# Exploring a minibinder's interface with a DUF551 protein

The target is a DUF551 domain-containing protein from Enterobacteriaceae, and the sequence used here may be one domain of it. The binder is an 82-residue miniprotein.

Target sequence: MVQEMIMEWVKCSERMPEIRKTVIGWNGYGVRQCVYTRNDYAKTQKGREPRFETVTWIWHGVTHWMPLPEPPTE

Starting binder: GKEYDYDVSVLKHGNNLIARLERISEDSIDSKSPLVVSFSKKDIEKAERKIREFAKKEGKMSEKEIEELIENFEKQVKDLLN

Backbone model:
Amino acid sequence: MVQEMIMEWVKCSERMPEIRKTVIGWNGYGVRQCVYTRNDYAKTQKGREPRFETVTWIWHGVTHWMPLPEPPTE
Amino acid sequence: GKEYDYDVSVLKHGNNLIARLERISEDSIDSKSPLVVSFSKKDIEKAERKIREFAKKEGKMSEKEIEELIENFEKQVKDLLN
């Protein structure tokens, strides 16, 4: 019996990633590496909400994510 | 009144720090920051002046709001350099 290797998208509606973990995100148009994080220093209520980010911008509309793959063994 | 609120986030990127203003409207945070400043440890004051200038002119923030934003910026920088 062959065990399938499955890379599964996780729906944001079901479960969000851990804060400050880098993941692969999908927003309906593209797949990108991103981080799900929070600005703990934010003074505004909206600014304190967790969000997906790339290095320089906030990435809206992410509906699915998955963990980064493990590095290759060879 | 006021159309936008602002927060600031500071992060390390390579050998520099990046300060990113977060523009906040009623329903969302703008995807792209209206001001991104990359600076080294020796240029912290220069970065602060750029943030202050934006907050006053483009952000139309009150003096109290500007003081709070700058204090926040300084705290984040301090925590990153610890």
């Amino acid at each position: 019996m062959v065990q399938e290797m499955i890379m599964e998208w996780v729906k944001c509606s079901e479960r969000m990633p851990e804060i400050r973990k880098t993941v692969i995100g999908w927003n309906g148009y593209g797949v990108r590496q991103c981080v799900y994080t929070r600005n703990d220093y934010a003074k505004t209520q909206k600014g304190r909400e967790p969000r997906f980010e790339t290095v320089t911008w906030i990435w809206h509309g992410v509906t699915h994510w998955m963990p980064l793959p493990e590095p290759p063994t060879e | 009144g006021k159309e936008y609120d602002y927060d600031v986030s500071v992060l390390k990127h390579g050998n520099n720090l990046i300060a990113r203003l977060e523009r906040i409207s009623e329903d969302s945070i703008d995807s792209k920051s209206p001001l991104v400043v990359s600076f080294s440890k020796k240029d912290i004051e220069k970065a602060e002046r750029k943030i202050r200038e934006f907050a006053k002119k483009e952000g139309k923030m009150s003096e109290k709001e500007i003081e709070e934003l700058i204090e926040n910026f300084e705290k984040q920088v301090k925590d990153l350099l610890n």

The site centres on two stretches of the target. One runs from N39 through Y41 to K46. The other starts on a strand bearing R51 and E53 and continues into a loop containing the hydrophobic V55, W57 and I58. The starting binder met this surface with its strands, a loop and its second helix.

Every structure and outcome below is a computed prediction, a plausible guess rather than a measurement. Each mutant was made from, and compared with, the best design so far, called the template.

## 1. E22I and K75F

The predicted consequence of E22I with K75F was a loss in complex formation. Binder E22 had formed a salt bridge with target R51 and a hydrogen bond with N39, while binder K75 lay against target Y41. The mutant could not be placed reliably, so the cause is uncertain. The starting design remained the template.

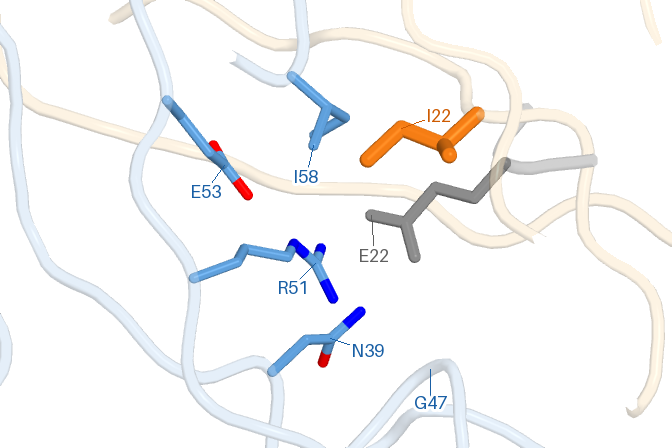
E22I near target N39, R51 and E53, with the old side chain in gray, the new one in orange and target residues in blue. In every panel, a dashed line is a polar contact in that particular model; the text counts only contacts that most of the models share.

## 2. D7Q

D7Q left the predicted stability of the complex about unchanged. On the binder's first strand, D7 had hydrogen-bonded to target T44 and the backbone of K43. The longer glutamine reached the backbone of target G47 instead, so one polar attachment may have compensated for another. The replacement was not kept.

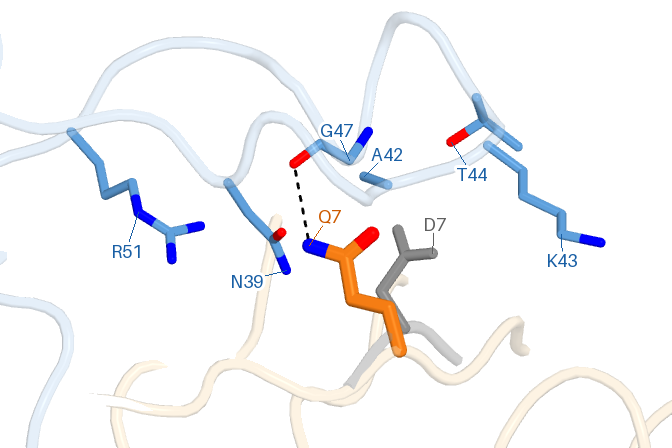
D7Q beside target A42, K43, T44 and G47.

## 3. L11V and I18V

Here is what L11V and I18V did to the binder: they raised its predicted affinity. L11 had only grazed target V55, and I18 had no consistent partner. Now V11 rested on target T37 and V18 on V55. Binder D5 and Y6 also engaged target K43, while binder D7 let go of T44.

Valine is compact and suits strands, so the pair may have let the sheet settle better against the target. This mutant became the template.

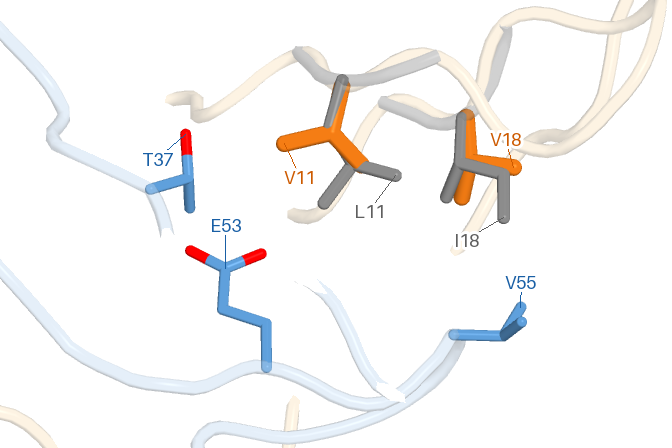
L11V and I18V near target T37, E53 and V55, with the old binder overlaid on the new pose.

## 4. D7V

After D7V, the binder was predicted to bind far more loosely. Valine still touched target A42 but lost the aspartate's packing and hydrogen bond at target K43. The neighbouring bond from binder Y6's backbone to K43 went too.

Since glutamine had been tolerated, position 7 probably needs a side chain that can hydrogen-bond to the target backbone. The template kept D7.

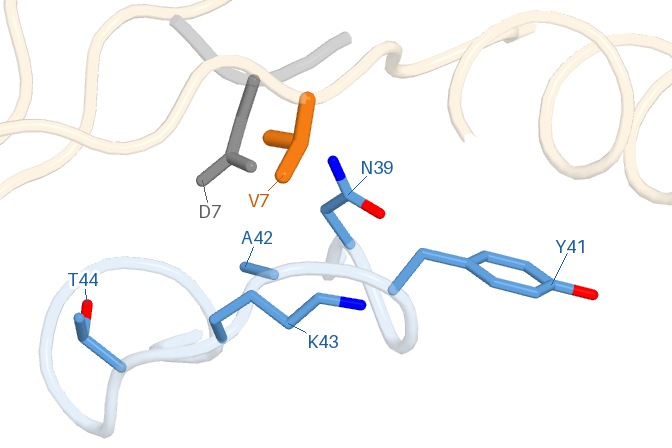
D7V beside target A42, K43 and T44.

## 5. S33E and K75G

The binder bearing S33E and K75G was expected to stick less well than the template. In the binder's loop, S33 had hydrogen-bonded to the backbone of target T56, whereas glutamate leaned on target I58. Glycine at binder position 75 gave up most of the contact with target Y41, and it also tends to destabilize helices. Either change could have been responsible, and both were dropped.

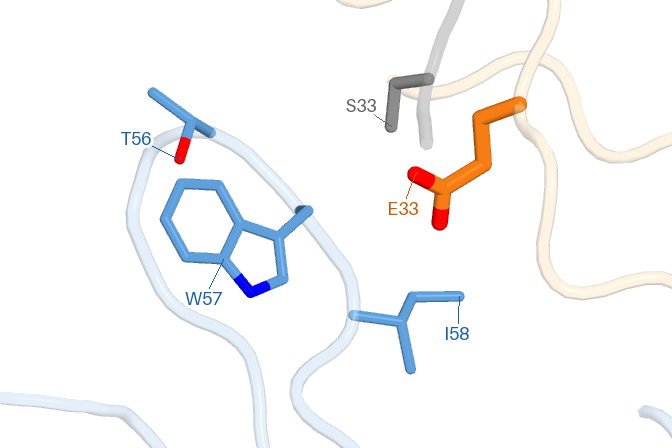
S33E alongside target T56, W57 and I58.

## 6. E22H and Q76F

E22H and Q76F made predicted binding stronger. Binder E22 had paired with target R51, but sat near the like charge of E53. Histidine gave up both interactions and lay against target I58. On the binder's helix, F76 packed against target N39 and Y41, losing glutamine's hydrogen bond to N39.

Less repulsion and a broad aromatic face are both plausible benefits, though their shares cannot be separated. The pair joined the template.

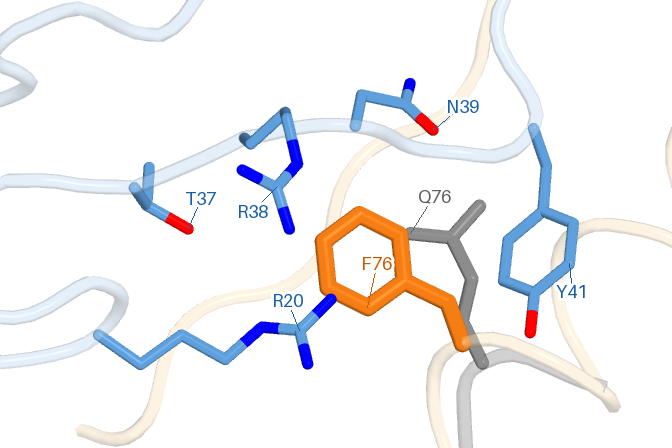
Q76F among target R20, T37, R38, N39 and Y41.

## 7. R20M and F76Q

For R20M with F76Q, the computed consequence was a large loss in complex formation. Binder R20 had made a salt bridge with target E53 and hydrogen bonds to the backbone of T54 and V55. Methionine has neither the charge nor the donors for that, and F76Q also removed the ring beside target Y41. No dependable bound arrangement emerged to confirm either explanation, and the template stood.

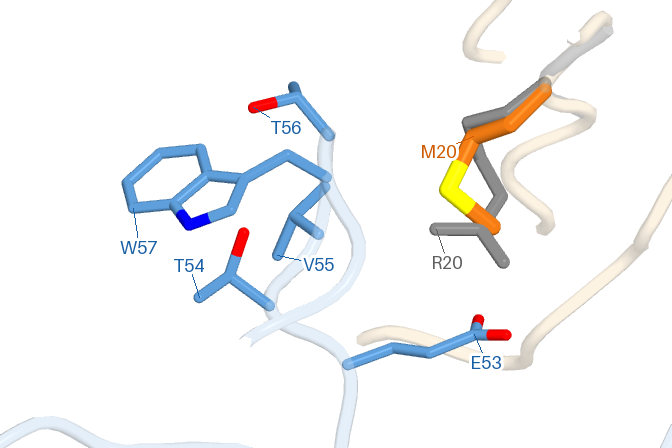
R20M near target E53, T54, V55 and T56, with the mutant overlaid on the earlier design's pose.

## 8. I29D and F76Q

I29D and F76Q greatly destabilized the modelled complex. Binder I29 had rested on target I58, but aspartate only brushed H60, and the backbone bond between binder S31 and target I58 disappeared. Binder Q76 regained its hydrogen bond to target N39.

A charge is a poor partner for isoleucine and may have loosened the loop, although losing F76 could also have mattered. Neither replacement was retained.

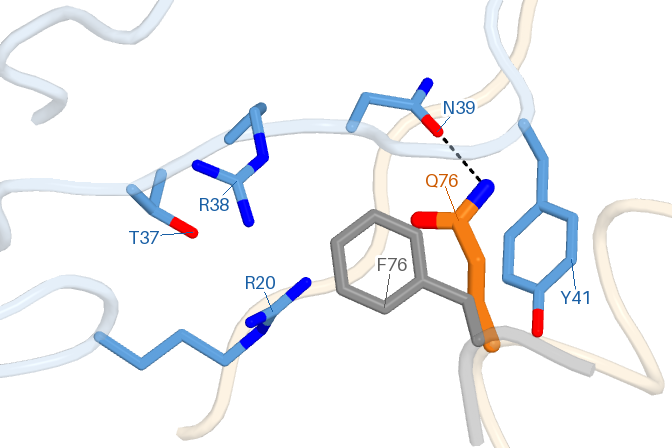
F76Q beside target R38, N39 and Y41.

## 9. S9N and F76M

Together, S9N and F76M lowered the binder's predicted affinity. N9 kept serine's contact with target N39 and added a hydrogen bond to E53. Binder M76 touched target Y41 but no longer N39. A flexible chain may cover this patch less well than a ring, though the asparagine could have carried its own cost. The template was unchanged.

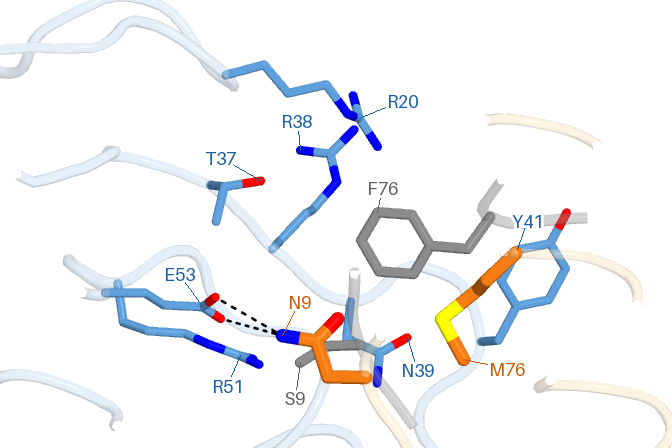
F76M and S9N with target N39, Y41, R51 and E53.

## 10. I29D and F76L

After I29D and F76L, much looser binding was predicted. The binder exchanged a hydrophobic partner of target I58 for a charge, and the ring against target N39 and Y41 for a smaller aliphatic group. Its bound position was too uncertain to reveal new contacts, and the mutant was set aside.

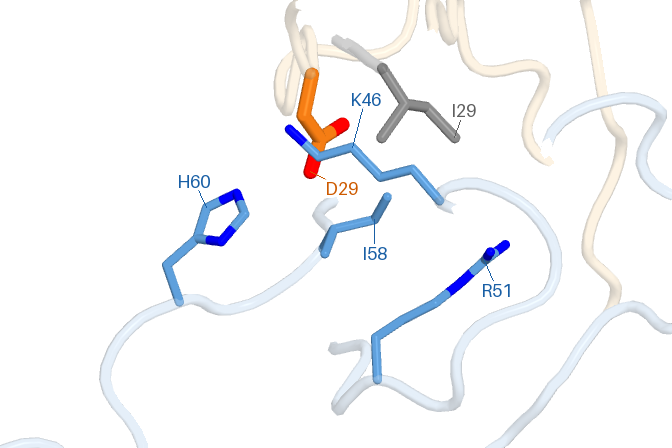
I29D near target K46, R51, I58 and H60.

## 11. S31E and N72M

With S31E and N72M, the binder was expected to stick far worse than the template. E31 kept the backbone bond to target I58, but its side chain moved from I58 to H60, forming a hydrogen bond there. Binder M72 still touched target Y41 but lost asparagine's bond to that residue's backbone. Short polar side chains may fit one or both spots better, and the template kept them.

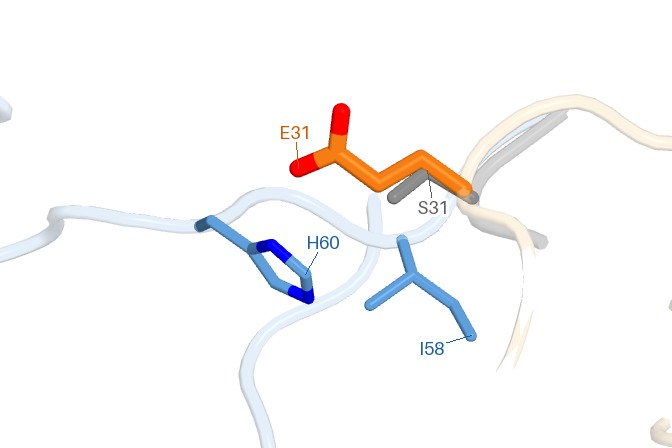
S31E beside target I58 and H60.

## 12. V36Q and F76L

V36Q and F76L made computed binding much weaker. On the binder's third strand, glutamine touched target T56 as valine had. Binder L76 reached target Y41 but not N39, and the salt bridge from binder D5 to target K43 was lost. Reduced coverage of N39 echoed the methionine mutant, but V36Q might share the blame. Both were discarded.

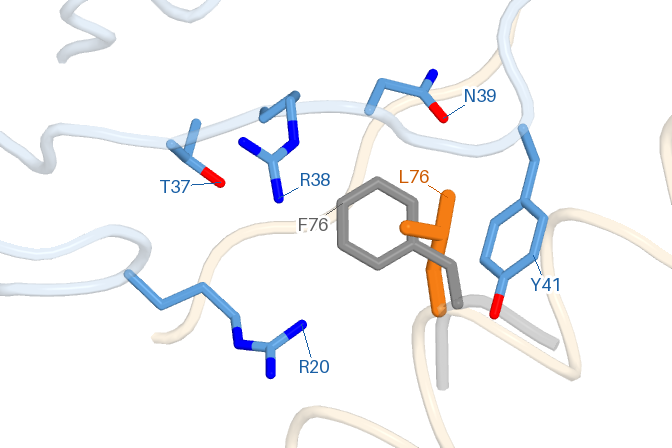
F76L near target R38, N39 and Y41.

## 13. E26A and I29L

E26A with I29L brought a large predicted loss in complex formation. Binder E26 had only skimmed target T44, and alanine made no lasting contact. Binder L29 sat on target I58 just as isoleucine had. These small differences do not explain so large a drop. The template stayed as it was.

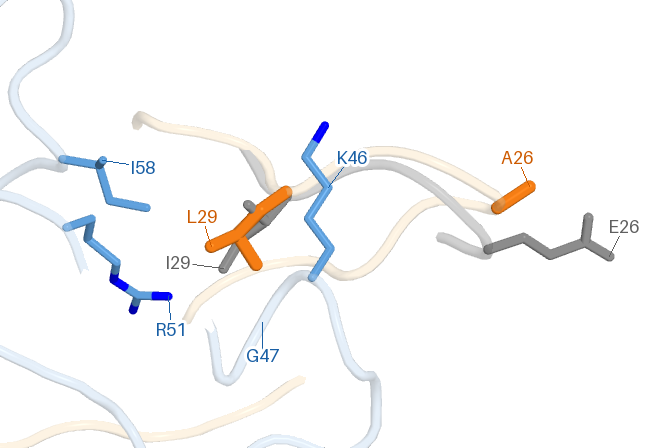
I29L and E26A with target K46, G47, R51 and I58.

## 14. D7A and S31V

The outcome of D7A and S31V was a far less stable modelled complex. Alanine cannot make the hydrogen bond from binder D7's side chain to the backbone of target K43, and valine added bulk where binder S31 met target I58. The result agrees with D7V, but with paired replacements and no trustworthy placement, the cause remains open. Neither went forward.

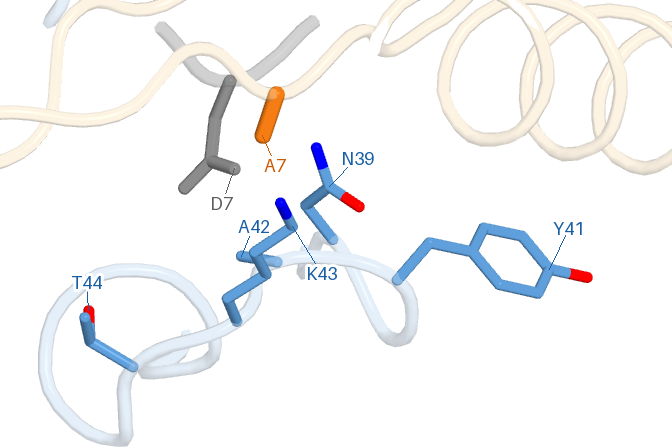
D7A beside target A42, K43 and T44.

## 15. V11N and E26Q

Here is what V11N and E26Q did: they sharply lowered predicted affinity. Binder N11 kept valine's contact with target V35 and added hydrogen bonds to T37 and E53, while binder position 26 stayed at the fringe. Elsewhere, binder V18 lost its packing against target V55, as did binder D79 against target Y41.

The new bonds may not have repaid the lost packing and the cost of taking an amide out of water. The template was retained.

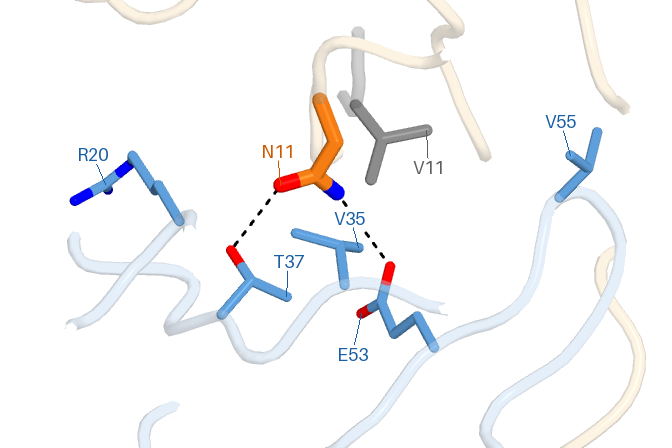
V11N among target V35, T37, E53 and V55.

## 16. R20K

After R20K, the binder was predicted to bind more tightly. Lysine preserved arginine's salt bridge with target E53, its hydrogen bonds to the backbone of T54 and V55, and its contact with T56. It also packed against target V55 and W57. Nearby, binder S9 and V11 engaged target E53, and binder H22 reached target W57.

The slimmer side chain probably delivered the same charge with a closer fit. This mutant became the template.

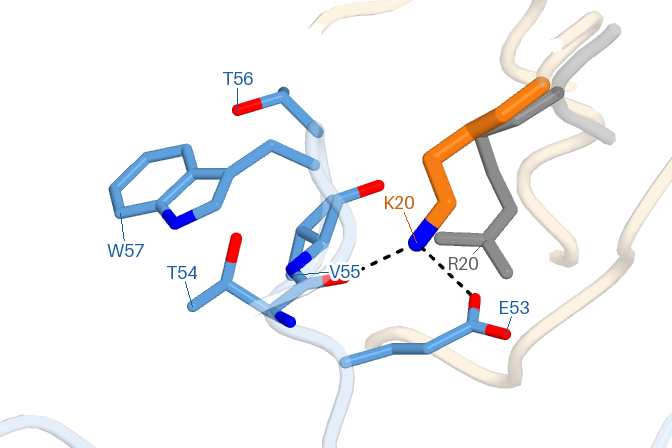
R20K with target E53, T54, V55, T56 and W57.

## 17. H22W and S28Y

The binder bearing H22W and S28Y was expected to stick less well than the template. W22 kept histidine's contacts with target W57 and I58 and added E53, while binder Y28 lost serine's faint contact with target K46. Binder S9 and V11 came away from target E53, and binder H13 from target V55. The bulky tryptophan may have displaced its neighbours, though it was not tried alone. Neither replacement was kept.

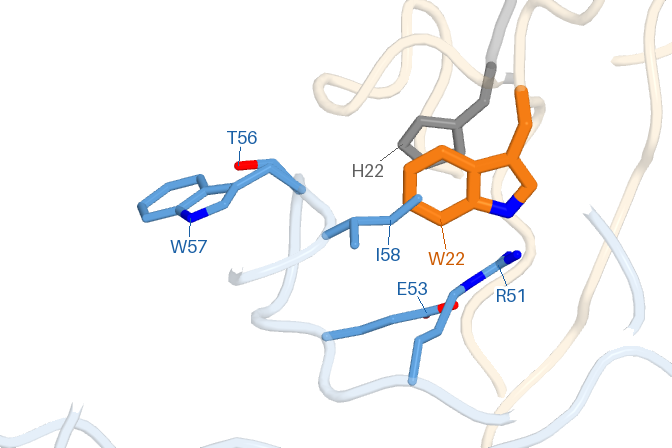
H22W near target E53, W57 and I58.

## The best design

Mutant 16 was the best overall, with far better predicted binding than the start. It carried L11V, I18V, R20K, E22H and Q76F.

Final binder: GKEYDYDVSVVKHGNNLVAKLHRISEDSIDSKSPLVVSFSKKDIEKAERKIREFAKKEGKMSEKEIEELIENFEKFVKDLLN

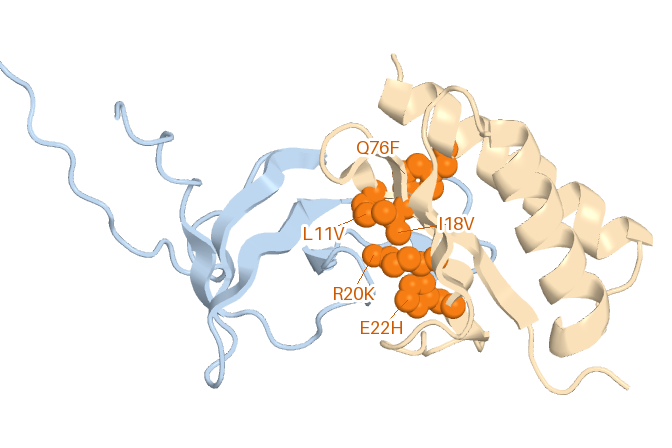
The whole final complex, with the target in pale blue, the binder in pale orange and side chains that differ from the start as orange spheres.

## What this target wants from a binder

The clearest predictions come from single replacements. They favor a positive charge at binder position 20, with lysine preferred to arginine, to pair with target E53 and bond to the adjoining backbone. At binder position 7, they favor a polar side chain such as aspartate that can hydrogen-bond to the target backbone around K43.

The other preferences rest on paired replacements and are less certain. The predictions favor compact valines at binder positions 11 and 18, against target V35 and V55. They favor phenylalanine at binder position 76, covering target N39 and Y41, with binder N72, K75 and D79 also gathered around that tyrosine. Around target I58, they favor the binder's medium-sized H22, hydrophobic I29 and small S31.

They argue against nonpolar replacements at binder positions 7 and 20, a charge at 29, extra bulk at 22 or 31, and loss of the ring at 76. Added hydrogen bonds did not reliably improve predicted binding: several mutants gained them, lost packing, and fared worse.